# Fitting a minibinder to an SRPBCC family protein

How can a small helical protein cover a greasy surface while satisfying the polar groups around it? That is the problem posed by this site on an SRPBCC family protein from a Bacteroidota bacterium, where methionines, phenylalanines and other nonpolar residues lie among lysines, asparagines and exposed backbone.

Target sequence: MKIETKKASLNKSQNEIFEFLSDFRNFEKLMPKDKIEKWTATSETCSFNISGMADIGMKIEKTVPHSEINIISHGKNPFEFTLNVYIEPEGLDKSIAFFIFRGDINPFLKMMAEKPLTNFFNMLVAKMEEIYG

Starting binder, 75 residues: NRKEKKEELYREARRLYNKLKEILEDGDGDVDEEEAEKLLEKFPDAAFELLEYDDDNFDLAFAALEIYEMYKKKQ

Computed backbone of the complex, before any changes:
């Protein structure tokens, strides 16, 4: 399954957004707090629980400063996945950011899961626009 | 009303998740295999019905993916 989010239009430079998004302690600020529990993070790793159900863990695998952050599943997870962050300049003090999620997901569950997961990742982008747009 | 029906479906889906999680994590097998398979048919159906009411339930989507992977590993 592949999900590309909407693009956030941000009133911050590419470098500023890269520094914000490349630290999982900042990444927590994008999360829908009513459903995210037990958030624990370093700059390069995080783990959390969703509504007392699934456990998620992620780590930064590599970066391309200041344009890409490549995140992979790490530790306890429902399935293996990648989450790639792309940041593009939009003039001197503005940028565009979006995510591409790729997961190894059972095809029979794809129809049930694709829309809610797309909404989840778009909620992260919407929150980023709320903070910096 | 629509909000009450949505909340009822969510509670049912959570009940099914909790029961399946207990069965799939329990090595002693207090619940028979036929019961586990029956619940696995019902859980995706409950989650799909909820999507007709609202798309905000990403937590149930992740939960369904988890449960199915746990079941697949026991096969």
């Amino acid at each position: 399954m592949k999900i590309e989010t909407k693009k956030a239009s941000l009133n911050k430079s590419q470098n500023e957004i890269f520094e914000f998004l490349s630290d999982f302690r900042n990444f927590e600020k994008l999360m829908p707090k009513d459903k995210i529990e037990k958030w624990t993070a370093t700059s390069e790793t995080c783990s959390f629980n969703i509504s007392g159900m699934a456990d998620i863990g992620m780590k930064i695998e590599k970066t391309v400063p200041h344009s890409e952050i490549n995140i992979i599943s790490h530790g306890k997870n429902p399935f293996e996945f990648t989450l790639n962050v792309y940041i593009e300049p939009e003039g001197l003090d503005k940028s565009i950011a979006f995510f591409i999620f790729r997961g190894d997901i059972n095809p029979f569950l794809k129809m049930m899961a694709e829309k809610p997961l797309t909404n989840f990742f778009n909620m992260l982008v919407a929150k980023m626009e709320e903070i910096y747009g | 009303n629509r909000k009450e029906k949505k909340e009822e479906l969510y509670r049912e889906a959570r009940r099914l998740y909790n029961k399946l999680k207990e069965i799939l994590e329990d090595g002693d097998g207090d619940v028979d295999e036929e019961e586990a398979e029956k619940l696995l048919e019902k859980f995706p159906d409950a989650a799909f019905e909820l999507l007709e009411y609202d798309d905000d339930n990403f937590d149930l989507a992740f939960a369904a993916l988890e449960i199915y992977e746990m079941y697949k590993k026991k096969q």

All structures and outcomes here are computed predictions, and none comes from an experiment. Each variant is made from, and compared with, the best design so far, called the template.

1. What follows from swapping phenylalanine 58 to isoleucine in the binder's third helix? The variant ranks far lower. Phe58 lies against the target's Pro32, Lys35, Ile50, Pro116, Phe120 and Met123, a patch that a shorter, branched side chain probably cannot span. The variant cannot be placed reliably on the target, so its own contacts are unknown.

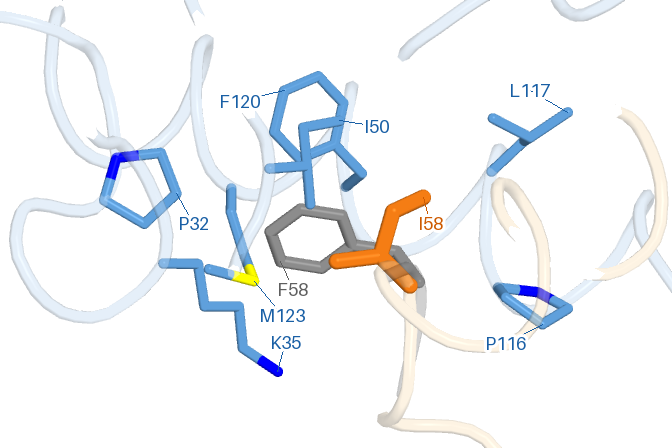
Phenylalanine 58 to isoleucine near target Pro32, Phe120 and Met123, with the old side chain gray, the new one orange and target residues blue. Only one of the repeated predictions is pictured each time, with dashes for its possible hydrogen bonds; the text follows the consensus of the predictions, so the two can differ.

2. How does the binder fare with asparagine 18 to phenylalanine, in its first helix? It ranks higher and becomes the template. Asn18 has no lasting contact with the target, whereas the new ring rests on target Met53. Aromatic rings pair well with methionine, which plausibly explains the gain.

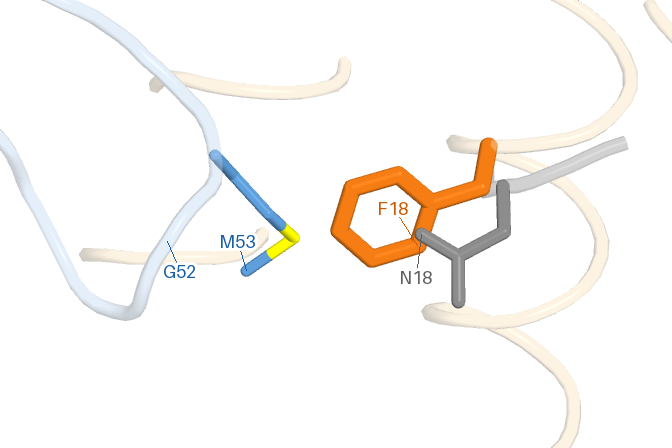
Asparagine 18 to phenylalanine, with target Gly52 and Met53.

3. What about proline 44 to leucine, in the binder's second helix? This swap is expected to help and is carried forward. The proline has no steady partner, and leucine only grazes target Phe108 and Leu109. The benefit may be indirect, since binder Tyr68 gains packing against target Phe108, although some other contacts are lost.

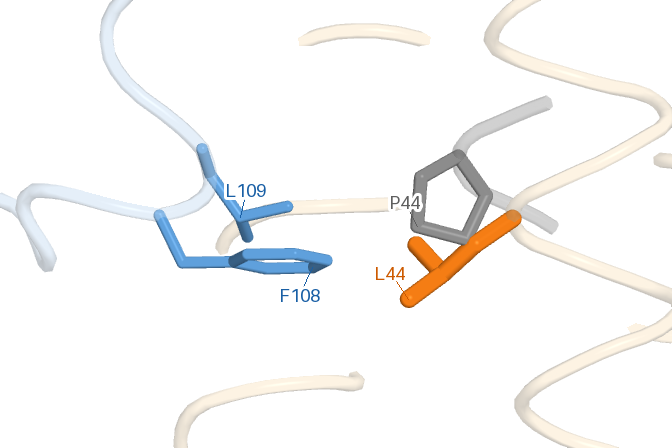
Proline 44 to leucine, with target Phe108 and Leu109.

4. Does leucine 24 to phenylalanine, in the binder's first helix, make a difference? The ranking hardly moves, and the template stays. Neither side chain keeps in contact with the target, so the ring apparently has nothing there to cover.

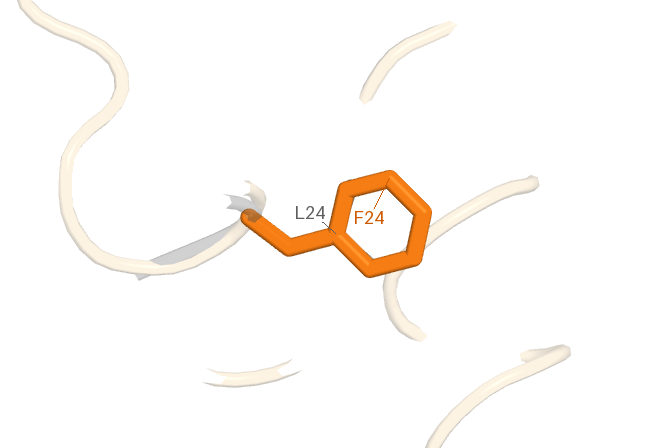
Leucine 24 to phenylalanine, with no target residue near enough to draw.

5. What comes of aspartate 59 to glutamate, in the binder's third helix? The two rank about level, and aspartate is retained. Both form a salt bridge with target Lys35 and a hydrogen bond with Ser51, while packing shifts from target Met53 to Ile50. Either length of acid seems to serve.

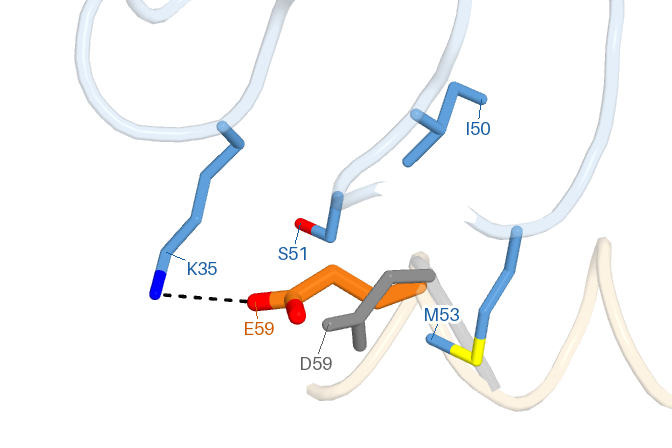
Aspartate 59 to glutamate, with target Lys35, Ile50, Ser51 and Met53.

6. What if the binder combines arginine 14 to leucine in the first helix with leucine 60 to methionine, glutamate 66 to leucine and glutamate 69 to serine in the third? The result is far inferior by the score. Leu14 cannot make arginine's hydrogen bond to the backbone of target Ser51, and binder positions 18 and 60 both lose target Met53. Leu66 keeps the old contacts, and position 69 remains marginal. Loosening around target Met53 may be the cause, but no single swap can be blamed.

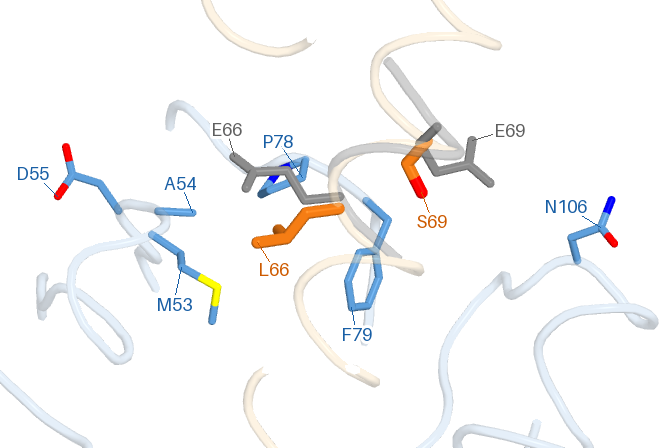
Glutamate 66 to leucine and glutamate 69 to serine, near target Ala54, Pro78 and Phe79.

7. Where do arginine 14 to tryptophan, glutamate 25 to histidine, aspartate 59 to tyrosine and glutamate 66 to serine, across the first and third helices, leave the binder? It ranks far below the template. Trp14 trades the hydrogen bond to target Ser51 for packing on Met53. Tyr59 still meets target Lys35, but without the salt bridge or the bond to Ser51. His25 has no steady contact, and Ser66 only faint ones. The lost polar links are a likely, though unisolated, cause.

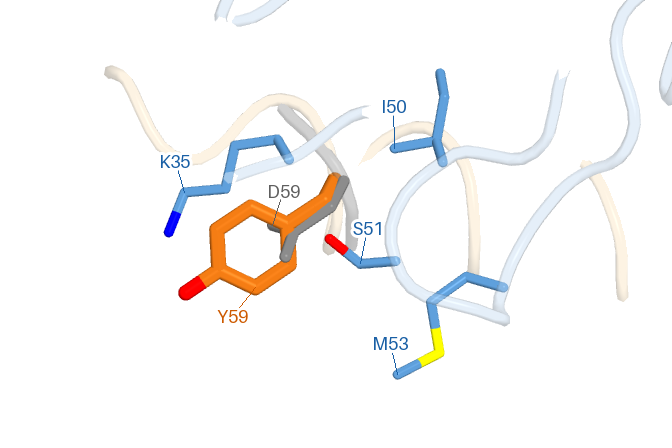
Aspartate 59 to tyrosine, near target Lys35 and Ser51.

8. What is the joint effect of aspartate 54 to asparagine and aspartate 56 to glutamine in a binder loop, plus leucine 60 to isoleucine and phenylalanine 62 to histidine in the third helix? They are expected to hurt badly, and no trustworthy arrangement of the complex emerges. In the template, Phe62 nestles among target Ile50, Ile56, Phe79, Leu117 and Phe120, where a polar histidine is probably unwelcome. However, binder Asp56 and Leu60 also touch the target, at Lys35 and Met53 respectively, so the blame may be shared.

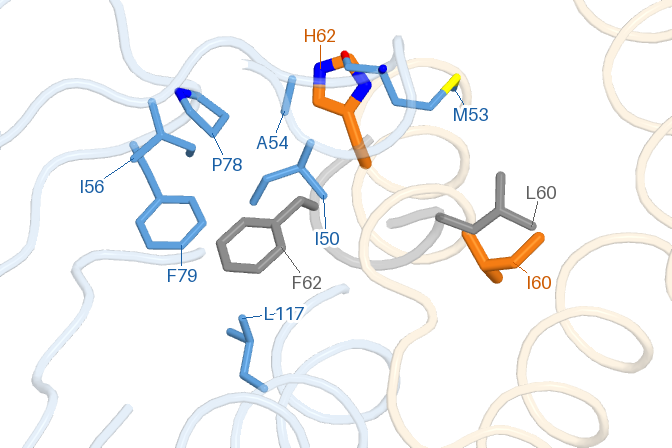
Phenylalanine 62 to histidine and leucine 60 to isoleucine, near target Ile50, Met53 and Phe79.

9. How does the binder respond to tyrosine 10 to phenylalanine in the first helix, with phenylalanine 58 to leucine, phenylalanine 62 to proline and glutamate 66 to alanine in the third? The variant ranks lower. Of their former target partners, position 58 keeps only Phe120, position 62 only Ile50 and position 66 only Pro78, while position 10 stays peripheral. Thinner packing probably contributes, and proline may also strain the helix.

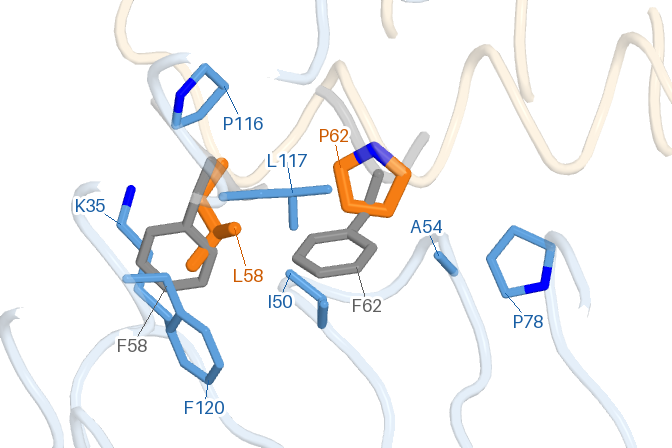
Phenylalanine 58 to leucine and phenylalanine 62 to proline, near target Ile50, Leu117 and Phe120.

10. What happens with leucine 51 to valine in the binder's second helix, aspartate 55 to proline in the following loop, and glutamate 66 to aspartate and glutamate 69 to arginine in the third helix? This variant is superior by the score, and all four swaps enter the template. Val51 and Asp66 preserve their predecessors' contacts. Pro55 gains packing and a backbone hydrogen bond with target Asn119, while Arg69 bonds to the backbone of target Asn77 and leans on Pro78. These new links could explain the gain, though no swap is tested alone.

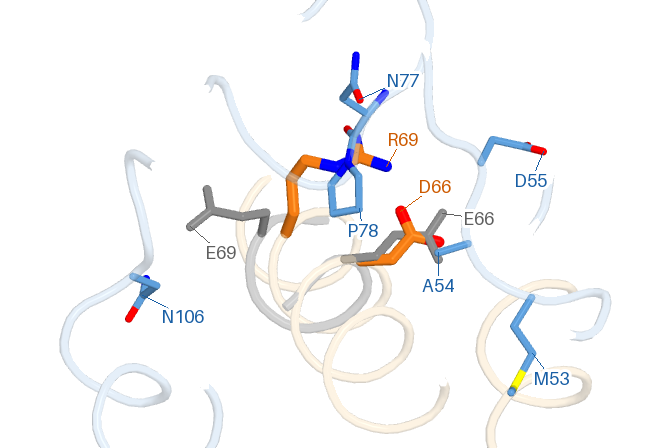
Glutamate 66 to aspartate and glutamate 69 to arginine, near target Ala54, Asn77 and Pro78.

11. What results from tyrosine 10 to histidine in the binder's first helix, alongside phenylalanine 58 to leucine, alanine 61 to valine and phenylalanine 62 to arginine in the third? The design ranks far lower, with no dependable placement to inspect. It gives up both rings that meet target Phe120 and enlarges the residue facing target Pro116. Burying arginine among nonpolar residues would be costly, but its share is uncertain.

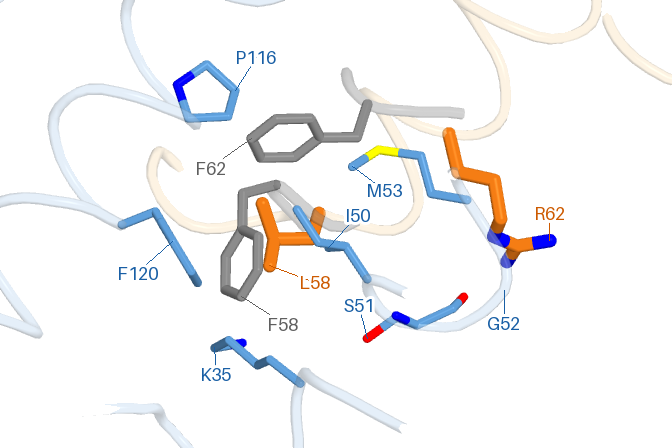
Phenylalanine 58 to leucine and phenylalanine 62 to arginine, near target Ile50, Pro116 and Phe120.

12. How does phenylalanine 48 to glycine, in the binder's second helix, compare? It ranks about the same and is not adopted. The ring covers target Leu109 and Met112, whereas glycine merely brushes Met112. The contacts do not explain why this loss is tolerated.

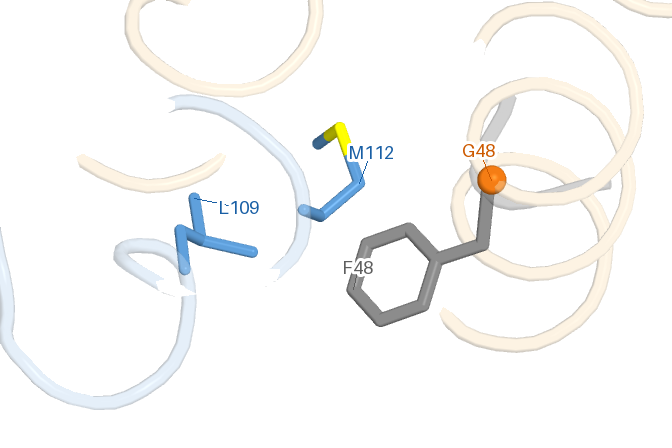
Phenylalanine 48 to glycine, with target Leu109 and Met112.

13. What does leucine 65 to tyrosine do in the binder's third helix? It is expected to hurt. Tyrosine retains target Phe79, Ile105 and Leu109, adding Ala113 and a hydrogen bond to the Lys110 backbone. Elsewhere some packing is gained, but binder Arg14, Pro55 and Asp56 each lose a contact. The larger side chain may shift the binder's seating.

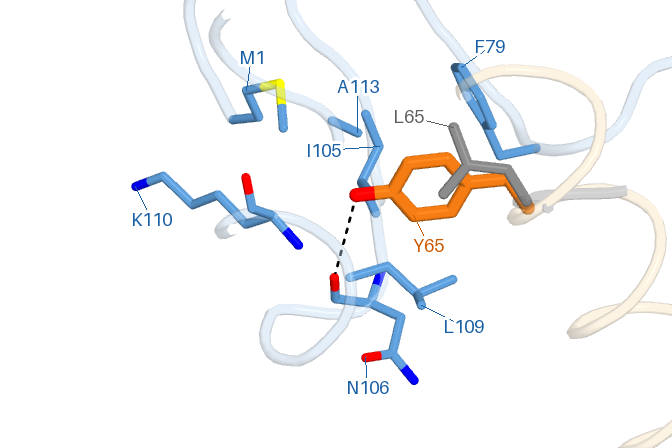
Leucine 65 to tyrosine, near target Phe79, Ile105, Leu109 and Lys110.

14. Does lysine 72 to glutamate, late in the binder's third helix, alter the ranking? Not appreciably, so the template stands. Glutamate gains a hydrogen bond to target Asn106 where lysine has no steady partner. Water may compete for this bond, leaving little net benefit.

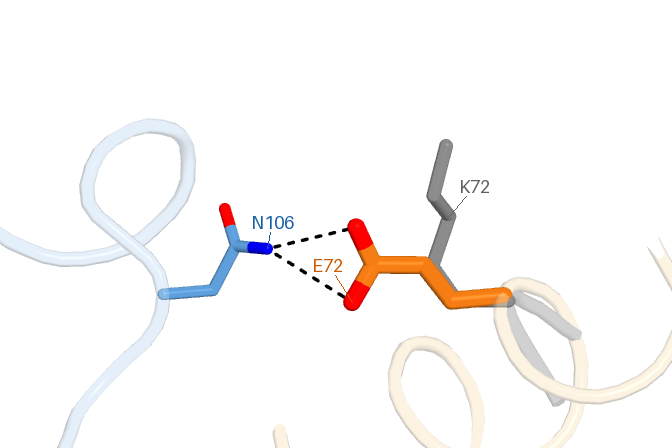
Lysine 72 to glutamate, with target Asn106.

15. Where does phenylalanine 58 to glutamate, in the binder's third helix, place the design? It is inferior by the score. Glu58 loses target Pro32 and Met123 but keeps Pro116 and Phe120. It forms a salt bridge with target Lys35 as binder Asp59 loses its own, so the swap appears to sacrifice packing just to relocate a charge pair.

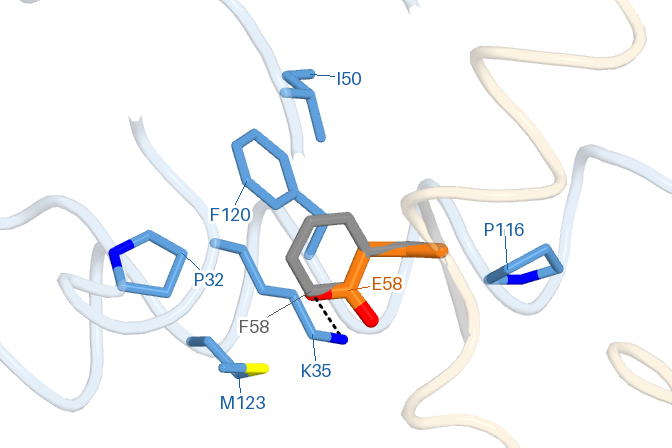
Phenylalanine 58 to glutamate, near target Lys35, Pro116 and Phe120.

16. What of tyrosine 68 to leucine, in the same binder helix? The outcome is roughly a tie, and tyrosine stays. Both side chains lie against target Asn106, Phe108 and Leu109, suggesting that this patch needs no aromatic ring.

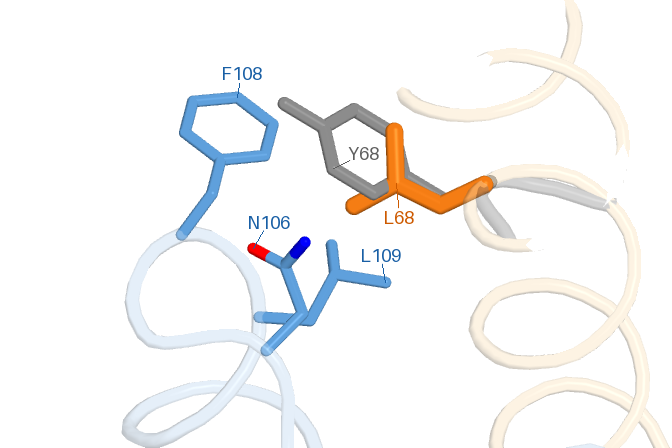
Tyrosine 68 to leucine, with target Asn106, Phe108 and Leu109.

17. How does aspartate 56 to asparagine, in the binder's loop, turn out? It is about neutral and is not kept. The backbone hydrogen bond to target Lys35 and the bond to target Asn119 both survive, so the charge seems dispensable.

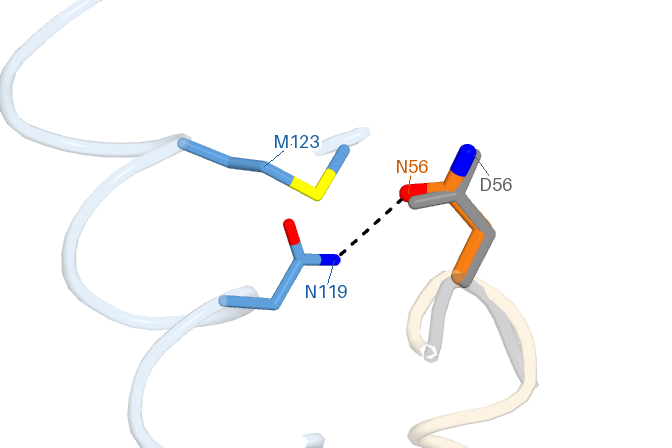
Aspartate 56 to asparagine, with target Asn119 and Met123.

18. What changes with asparagine 57 to leucine, in the same loop? The variant ranks alongside the template, which is retained. Either residue only skims target Lys35, and leucine also brushes Pro116. Neighboring binder residues gain and lose contacts, perhaps in equal measure.

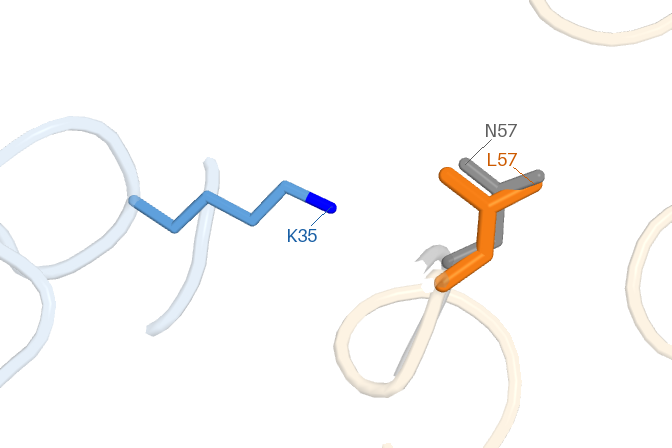
Asparagine 57 to leucine, with target Lys35.

The best design is variant 10, which carries Phe18, Leu44, Val51, Pro55, Asp66 and Arg69. It ranks far higher than the start, and its interface is predicted with confidence.

Final sequence: NRKEKKEELYREARRLYFKLKEILEDGDGDVDEEEAEKLLEKFLDAAFELVEYDPDNFDLAFAALDIYRMYKKKQ

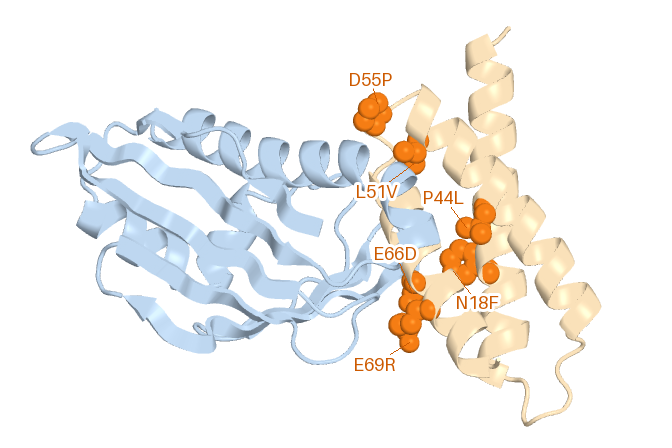
The final complex, with the target pale blue, the binder pale orange and side chains that differ from the start as orange spheres.

The predictions favor a nonpolar core on the binder's third helix, with phenylalanines at 58 and 62 around target Phe120 and leucine at 65 against target Phe79, Ile105 and Leu109. Single swaps support the choices at 58 and 65, while the case for 62 rests on contacts and combined swaps. They also favor phenylalanine at binder position 18, joining Tyr17 and Leu60 around target Met53, and leucine at binder position 44.

Around that core, the favored designs pair an acid at binder position 59 with target Lys35, offer Arg14 and Arg69 to the target's backbone, and set Pro55 against target Asn119, though the separate value of each is unproven. Binder positions 24, 48, 56, 57, 68 and 72 tolerate the swaps tried. The predictions argue against smaller or charged replacements for the two central rings, against tyrosine at 65, and against combinations that strip contacts from target Ser51 and Met53.